Side-chain replacements in a nanobody against ribonuclease VapC

The target was ribonuclease VapC from Pseudomonadota, a member of a family best known as the toxins of bacterial toxin–antitoxin systems. The site was a surface of helices and adjoining loops, where nonpolar side chains lay among charged ones.

Target sequence: MVSGYLLDTNMLIAAIKGRSPVREKLETVDASQLLVSPIVLGELLTGVEKSQRRSSNRKRLLDVLTGLRMVDLQPEVAVLYGQVRAALESAGTPIGANDLWIAAHALSLEAVVVTDNEREFCRVSGLNVENWLV

Starting nanobody (VHH) sequence: EVQLAESGGGLVEPGGSLRLSCAASGRPVSEDDNGWGRQAPGKQRELVATIWRGGAALYVDSVKGRFTISRDNAKNTVYLQMNSLKPEDTAVYYCNAKSFEPGKPLILSWGQGTQVTVSS

This is the structural model for those sequences.
């Protein structure tokens, strides 16, 4: 059984903007299963700090986060990070540094990564991936 | 089921300070995420601060640097320290709790509110 859905930055941005496939999926999924990593929060806050609408986007982000469960990075995530990174580098198929942390976090939670970057995340052995933009 | 009771509101001059308390019962505050929202007359309730189980906090820009959310697990109480108060901070302030239980829906609970009025 899937313990949850770990949404990446692009999925949360799409949700904040009210895009149709993501918004409708969020309305049907049990809210207790909707998870956010601190890695994704950091990326979202980076976007807020760079925005010309900083204050309104920060408020909107806080509203969206109220409906989501923030899950901490426990030390076991680092163990999985090391294993995944070594495997991907040995295979010559590295992925982005933040995406690697997100993947390791999802593995530690036995969660599905929800992303439109299926190509990179599917390189991670044992990781379940869904794309809620299609 | 968590019960939340706010206190510490009142009338204060601009530039003054207040500390709001949110006494929780029925669940330890250490097991929930908590926050504060406010509702000014004729406006929708807006979140102003959140604090996660790990102690990290996030604020809206209008209160950042002036308000501090904190939690005392031993007293089962959430606080909002409000400094440098402005007339636009006038509102009913509500605390909340997000309760996580395996296999159950996320439960968002709100208190009854405490009035804060900032005027000369």
């Amino acid at each position: 059984m899937v313990s949850g859905y770990l949404l990446d930055t692009n999925m949360l941005i799409a949700a904040i903007k009210g895009r149709s496939p993501v918004r409708e999926k969020l309305e049907t999924v049990d809210a207790s299963q909707l998870l956010v990593s601190p890695i994704v929060l950091g990326e979202l806050l980076t976007g807020v700090e760079k925005s010309q609408r900083r204050s309104s986007n920060r408020k909107r982000l806080l509203d969206v986060l109220t409906g989501l469960r923030m899950v901490d990075l426990q030390p076991e995530v680092a163990v999985l990070y090391g294993q995944v990174r070594a495997a991907l580098e040995s295979a010559g198929t590295p992925i982005g540094a933040n995406d690697l942390w997100i993947a390791a976090h999802a593995l530690s939670l036995e969660a599905v990564v929800v992303t439109d970057n299926e190509r990179e995340f599917c390189r991670v052995s044992g990781l379940n991936v869904e794309n809620w933009l299609v | 089921e968590v019960q939340l009771a706010e206190s510490g509101g009142g009338l204060v001059e601009p530039g003054g300070s207040l500390r709001l308390s949110c006494a929780a019962s029925g669940r330890p505050v250490s097991e929930d995420d908590n926050g504060w929202g406010r509702q000014a007359p004729g406006k929708q309730r807006e979140l102003v601060a959140t604090i996660w189980r790990g102690g990290a906090a996030l604020y809206v820009d209008s209160v950042k640097g002036r308000f501090t959310i904190s939690r005392d697990n031993a007293k089962n109480t959430v606080y909002l320290q409000m400094n440098s108060l402005k007339p636009e901070d006038t509102a009913v302030y509500y605390c909340n709790a997000k309760s996580f239980e395996p296999g159950k829906p996320l439960i968002l609970s709100w208190g009854q509110g405490t009035q804060v009025t900032v005027s000369s």

All structures were computer models, and effects on binding were predicted from their interfaces rather than measured. Residues are numbered sequentially along each chain, not by an antibody scheme.

In the starting design, the binder's CDR2 loop covered target Leu41, Leu62, Leu65 and Met70, while CDR3 reached target Ala31 and the stretch from Leu65 to Arg69. The framework also took part: Glu46 formed a salt bridge with target Lys59, and Asp61 did so with target Arg54 and Arg58. A script made each variant from the template, meaning the best design up to that point, and each was judged against that template.

N34H, in CDR1, gave a predicted binder about as good as the starting design. Neither the asparagine nor the histidine kept up any contact with the target, so the change from amide to imidazole probably had little to act on. It was not carried forward.

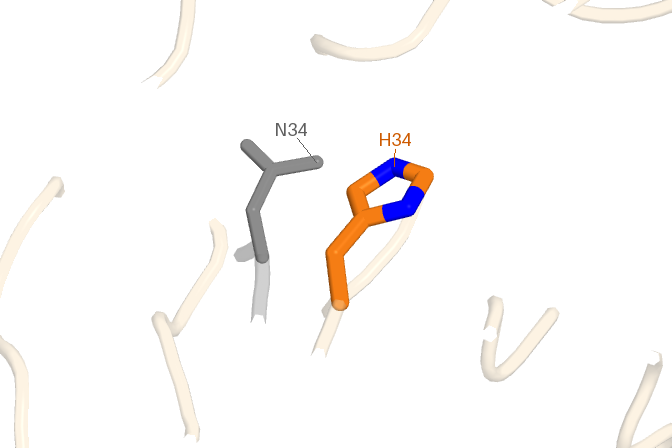
N34H, with no target residue near enough to draw; close-ups show the old side chain in gray, the new one in orange and target residues in blue. The close-ups each come from a single predicted structure, whose polar contacts are dashed; only those that persist from model to model count as bonds in the text.

With G54N, in CDR2, the nanobody was a comparable predicted binder. The glycine had no consistent partner, whereas the asparagine formed a hydrogen bond with target Asp72. Elsewhere, binder Lys98 lost its hydrogen bonds to the backbone of target Leu65 and Thr66, which may have cancelled the gain. The template stayed the same.

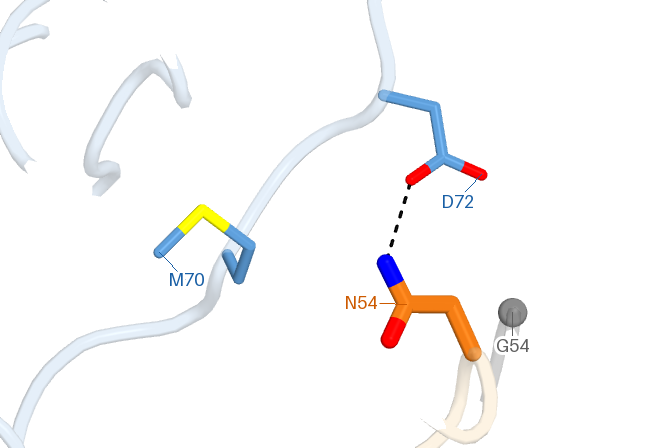
G54N beside target Met70 and Asp72.

G54A made neither a better nor a poorer predicted binder. The added methyl group only grazed target Asp72. Binder Leu47 and Asp61 gained contact with target Asp63 and Arg58, respectively, while the backbone of binder Tyr59 lost its hydrogen bond to that arginine. Position 54 seemed to tolerate small side chains without profiting from them, and glycine remained.

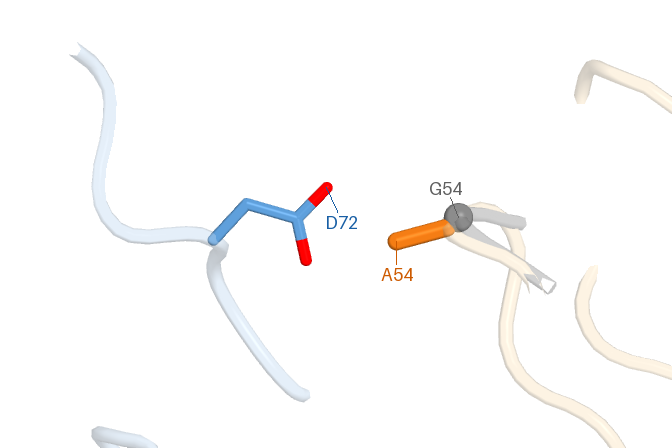
G54A beside target Asp72.

The CDR3 replacement L108F produced a better predicted binder. Leucine had scarcely reached target Thr66, but phenylalanine rested against it. The broad aromatic ring plausibly covered more of the threonine, whose methyl group offers some nonpolar surface. The improvement came even though binder Lys98 lost its hydrogen bond to the backbone of the same residue. This variant became the template.

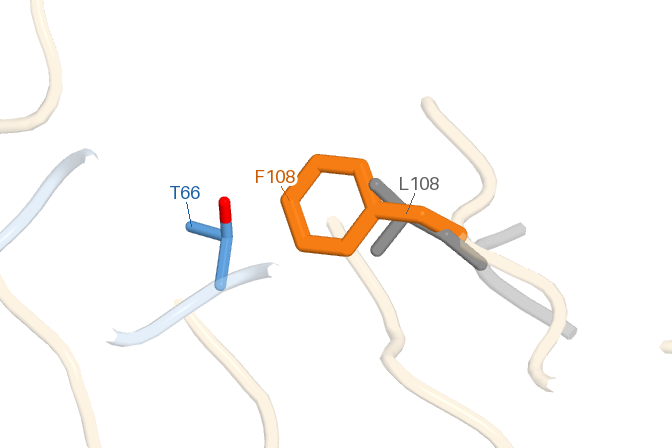
L108F with target Thr66.

L106D, also in CDR3, yielded a poorer predicted binder. The leucine had lain against target Ala31 and Gly67, whereas the aspartate only brushed target Arg69 and formed no salt bridge. Farther away, binder Asp61 lost its salt bridge to target Arg54 and binder Tyr59 its backbone hydrogen bond to target Arg58, although Asp61 gained contact with Arg58 and binder Lys98 regained its bond to target Thr66. A carboxylate is costly to strip of water and probably suited this uncharged patch badly. Leu106 was kept.

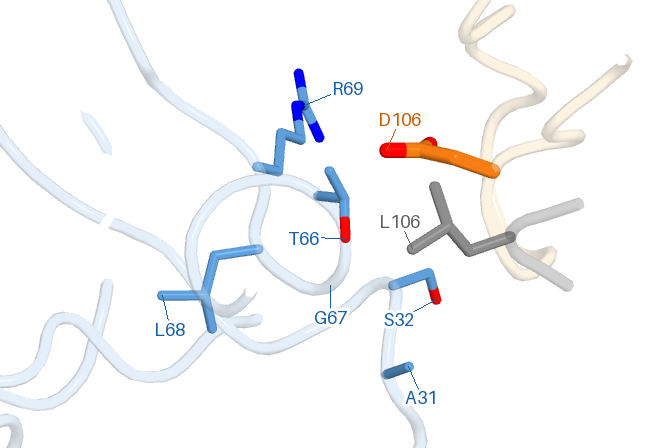
L106D with target Ala31, Ser32 and Thr66 through Arg69.

The W52L variant, altered in CDR2, was a much poorer predicted binder. Tryptophan had spanned target Leu41, Leu65 and Met70. With leucine, the nanobody could not be placed reliably on the target, so there were no new contacts to examine. Both residues are hydrophobic, which suggested that this patch needed the size and flat shape of the indole ring as well. The template retained Trp52.

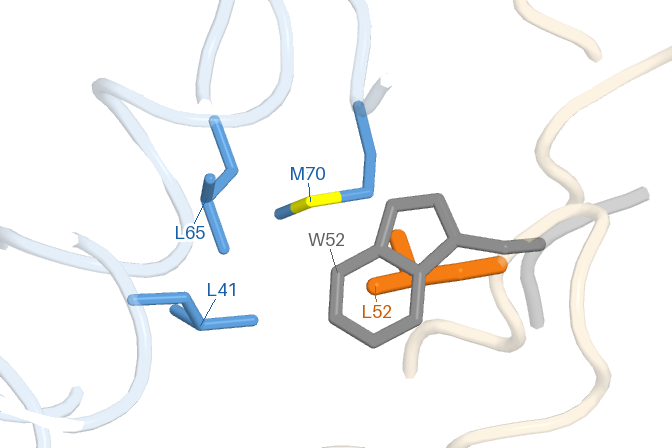
Position 52, the site of W52L, with target Leu41, Leu65 and Met70.

K98N, in CDR3, resulted in a far poorer predicted binder. In the template, the lysine lay along target Thr66 and donated hydrogen bonds to the backbone of target Leu65 and Leu68. The variant gave no trustworthy model of the complex. Asparagine can donate hydrogen bonds too, but it is uncharged and was probably too short to reach those carbonyl oxygens. The replacement was dropped.

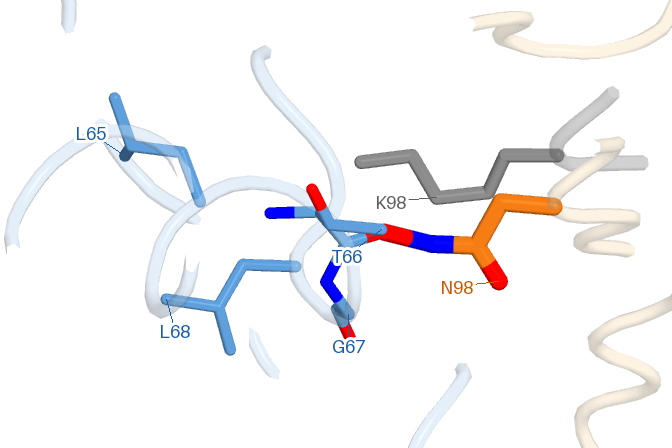
The site of K98N with target Leu65, Thr66, Gly67 and Leu68.

R53Y, in CDR2, also made a much poorer predicted binder and was discarded. The arginine had sat near target Arg69, an apparently unfavorable pairing of positive charges, but it also formed a hydrogen bond with the backbone of target Met70. With tyrosine, the binder's placement became uncertain. Arginine's flexible reach and hydrogen bonding may have outweighed any repulsion, so neighboring like charges were not by themselves a good guide to what could be replaced.

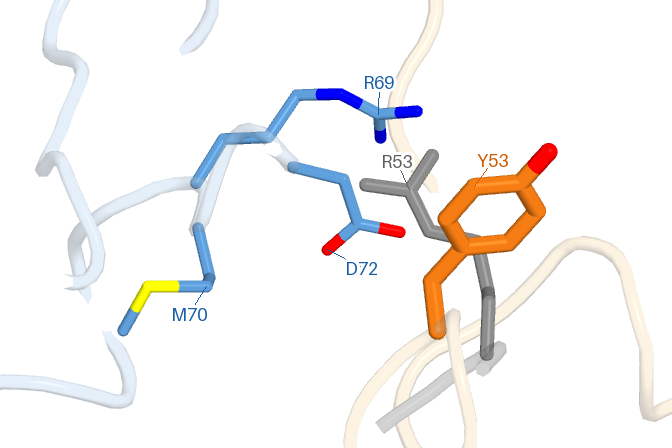
The site of R53Y with target Arg69, Met70 and Asp72.

K98R gave a better predicted binder. The arginine still lay against target Thr66, but bonded to that residue's backbone in place of the backbone of Leu65 and Leu68. Other CDR3 contacts changed with it: binder Phe100 gained target Gly67 and Leu68, and the backbone of binder Gly103 formed a hydrogen bond with target Asp30. Meanwhile, binder Thr50 lost contact with target Leu62, as did binder Leu106 with target Ala31. Unlike asparagine, arginine preserved a long, positively charged donor, and it may have seated the loop more favorably. The template now carried L108F and K98R.

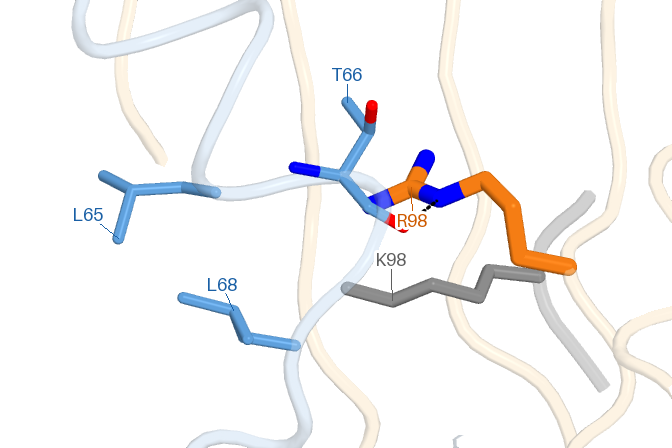
K98R with target Leu65, Thr66 and Leu68.

With L58I, in CDR2, the design became a much poorer predicted binder. Leucine touched target Leu45 in this template, and isoleucine touched both Leu45 and Leu62. Binder Thr50 also regained target Leu62, while binder Leu47 lost target Asp63. These contacts did not explain so large a decline. Isoleucine branches closer to the backbone and may have fitted awkwardly, but that was only a possibility. Leu58 stayed.

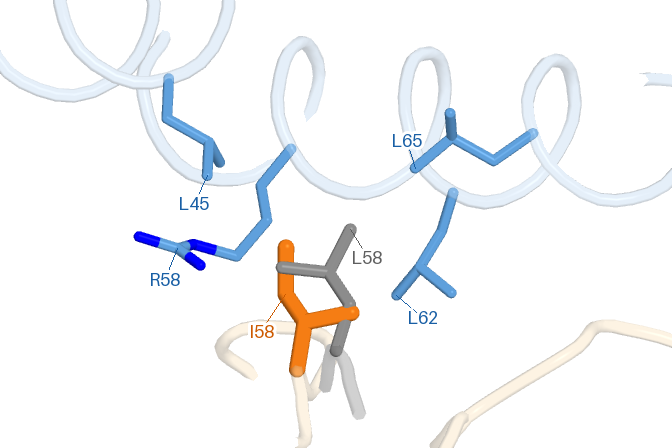
L58I among target Leu45, Arg58, Leu62 and Leu65.

Combining L58I with the CDR3 replacement F100K produced a far poorer predicted binder, for which no dependable arrangement on the target emerged. In the template, Leu58 met target Leu45, and Phe100 nestled among target Ala31, Ser32, Gly67, Leu68 and Arg69. Lysine would remove that ring and bring a positive charge near Arg69. However, L58I was already harmful alone, so the lysine's share could not be separated. Neither replacement was kept.

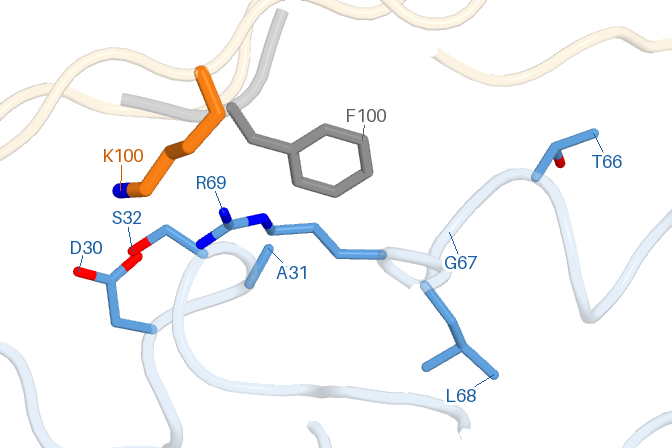
F100K, with the variant laid onto the template's pose, near target Asp30 through Ser32 and Thr66 through Arg69.

A much poorer predicted binder was likewise the result when G103D was introduced into CDR3.

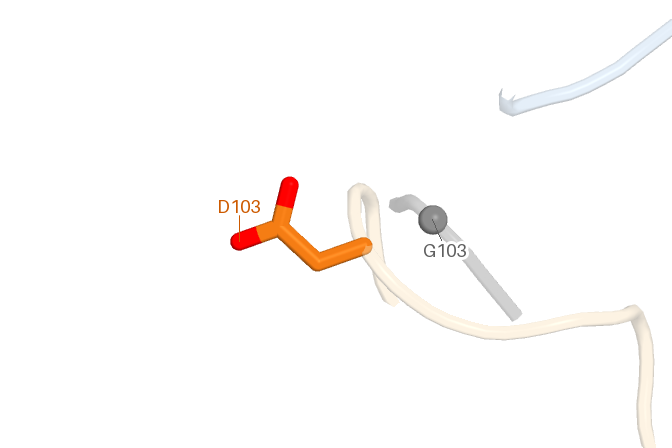
G103D, with the template laid onto the variant's pose and no target residue near enough to draw.

The pair L58F and F100N gave a far poorer predicted binder, and the nanobody shifted on the target. Phe58 contacted target Arg58 and Leu62 as well as Leu45. Asn100 exchanged the ring's broad contact for a hydrogen bond to the backbone of target Met70. The backbones of binder Lys104 and Pro105 bonded to target Arg69, while the link from binder Gly103 to target Asp30 disappeared. The new hydrogen bonds apparently did not make up for the old fit, though neither replacement could be blamed individually. The template was unchanged.

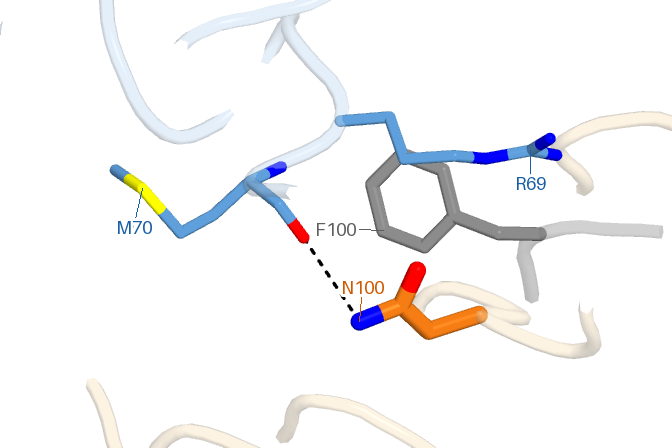
F100N, with the template laid onto the variant's pose, beside target Arg69 and Met70.

R98K together with P102R, both in CDR3, made a much poorer predicted binder. Lys98 stayed against target Thr66 but returned to bonding with the backbone of Leu65 and Leu68. Pro102 had lightly touched target Asp30 and Ser32, whereas Arg102 just reached target Ser3. The backbone of binder Lys104 gained a hydrogen bond to target Ser32, but binder Leu47, Phe100 and Gly103 lost target Asp63, Gly67 and Asp30, respectively. Undoing the favorable K98R probably contributed, although this pair did not isolate either effect. Both replacements were set aside.

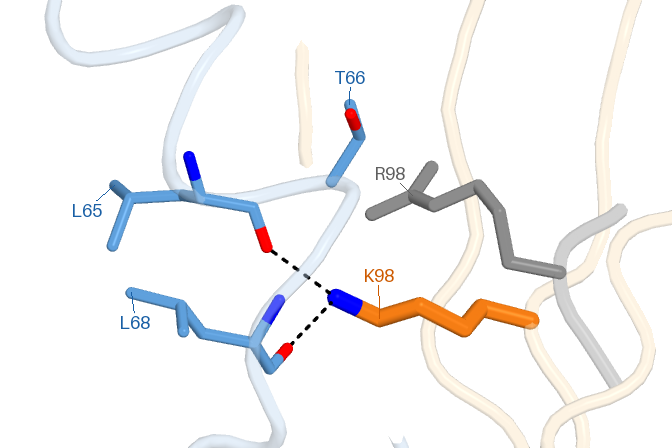
R98K with target Leu65, Thr66 and Leu68.

F100M alone left the nanobody a far poorer predicted binder. Methionine held on to target Leu68 and Arg69 but not Ala31, Ser32 or Gly67, and binder Gly103 lost its bond to target Asp30. Added contacts, from binder Thr50 to target Leu62 and from binder Pro102 to target Arg69, did not compensate. A slender, flexible side chain seemed unable to bridge the two target segments as the rigid ring had. Phe100 was retained.

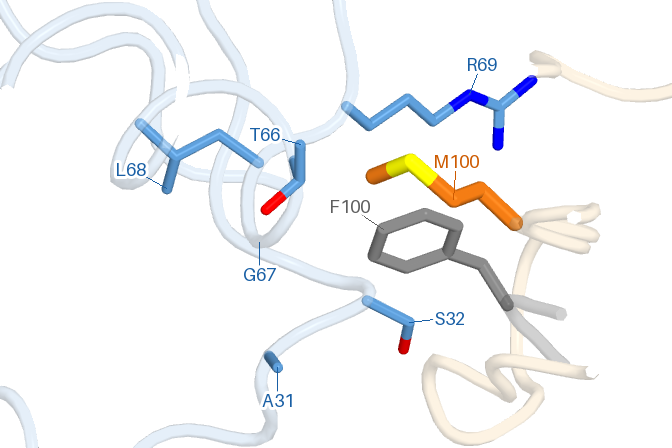
F100M with target Ala31, Ser32 and Thr66 through Arg69.

The R98A variant was a much poorer predicted binder and was not adopted. Alanine lost the arginine's hydrogen bond to the backbone of target Thr66 and made only glancing contact with that residue. With no other contact changes apparent, the loss pointed to the side chain itself. As with asparagine, the likely explanation was a lack of length and positive charge.

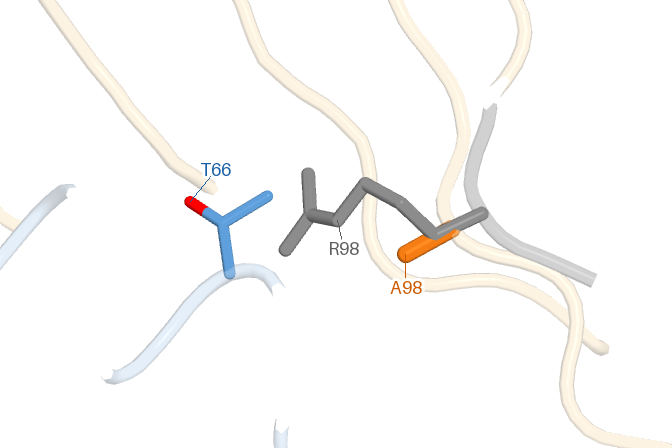
R98A beside target Thr66.

A56G in CDR2, combined with P102R in CDR3, gave a better predicted binder and became the template. Neither alanine nor glycine at position 56 had a lasting contact with the target. Where Pro102 had skimmed target Asp30 and Ser32, Arg102 made faint contact with those and with Met1, Val2, Ser3 and Gln33. Such light contacts offered no firm explanation. Both replacements allow more backbone freedom, and a positive charge near Asp30 may have helped, but neither was tried alone. The result did show that Arg102 could be accommodated in a design that kept Arg98.

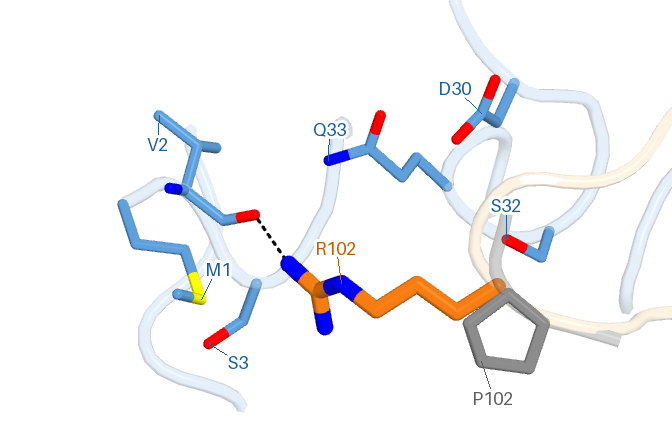
P102R with target Met1, Val2, Ser3, Asp30, Ser32 and Gln33.

That variant was the best design overall. Carrying A56G, K98R, P102R and L108F, it was a far better predicted binder than the starting nanobody, and its interface was modelled with confidence.

Final sequence: EVQLAESGGGLVEPGGSLRLSCAASGRPVSEDDNGWGRQAPGKQRELVATIWRGGGALYVDSVKGRFTISRDNAKNTVYLQMNSLKPEDTAVYYCNARSFERGKPLIFSWGQGTQVTVSS

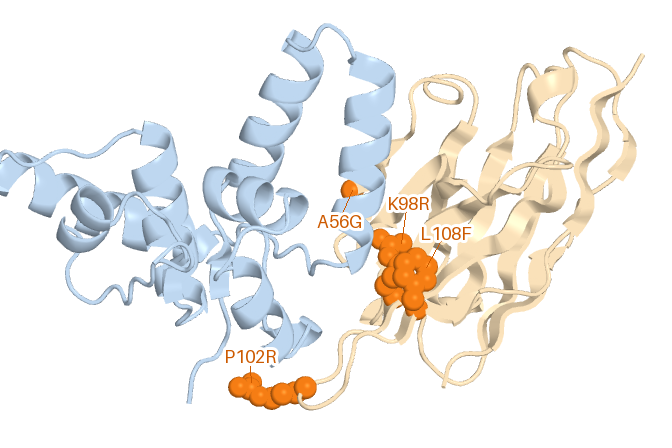
The whole final complex, with the target in pale blue, the binder in pale orange and the side chains that differ from the start as orange spheres.

Taken together, the predictions favored a binder with aromatic rings at three places: Trp52 on target Leu41, Leu65 and Met70, Phe100 between the target segments around Ala31 and Leu68, and Phe108 against target Thr66. They also favored a long, positively charged hydrogen-bond donor at binder position 98, with arginine ahead of lysine. Binder Arg53, Leu58, Gly103 and Leu106 each fared better than the single replacement tried in its place, while Gly56 and Arg102 were supported only as a pair. In the framework, Glu46 and Asp61 matched the target's basic Arg54, Arg58 and Lys59, and Leu47 and Val60 added nonpolar contact, though none of these was varied.

The predictions argued against giving up the rings at binder positions 52 and 100, shortening residue 98, placing tyrosine at 53 or isoleucine at 58, and introducing aspartate at 103 or 106. What they favored at this site was broad, well-fitted nonpolar contact, supported by long basic side chains able to reach the target's backbone.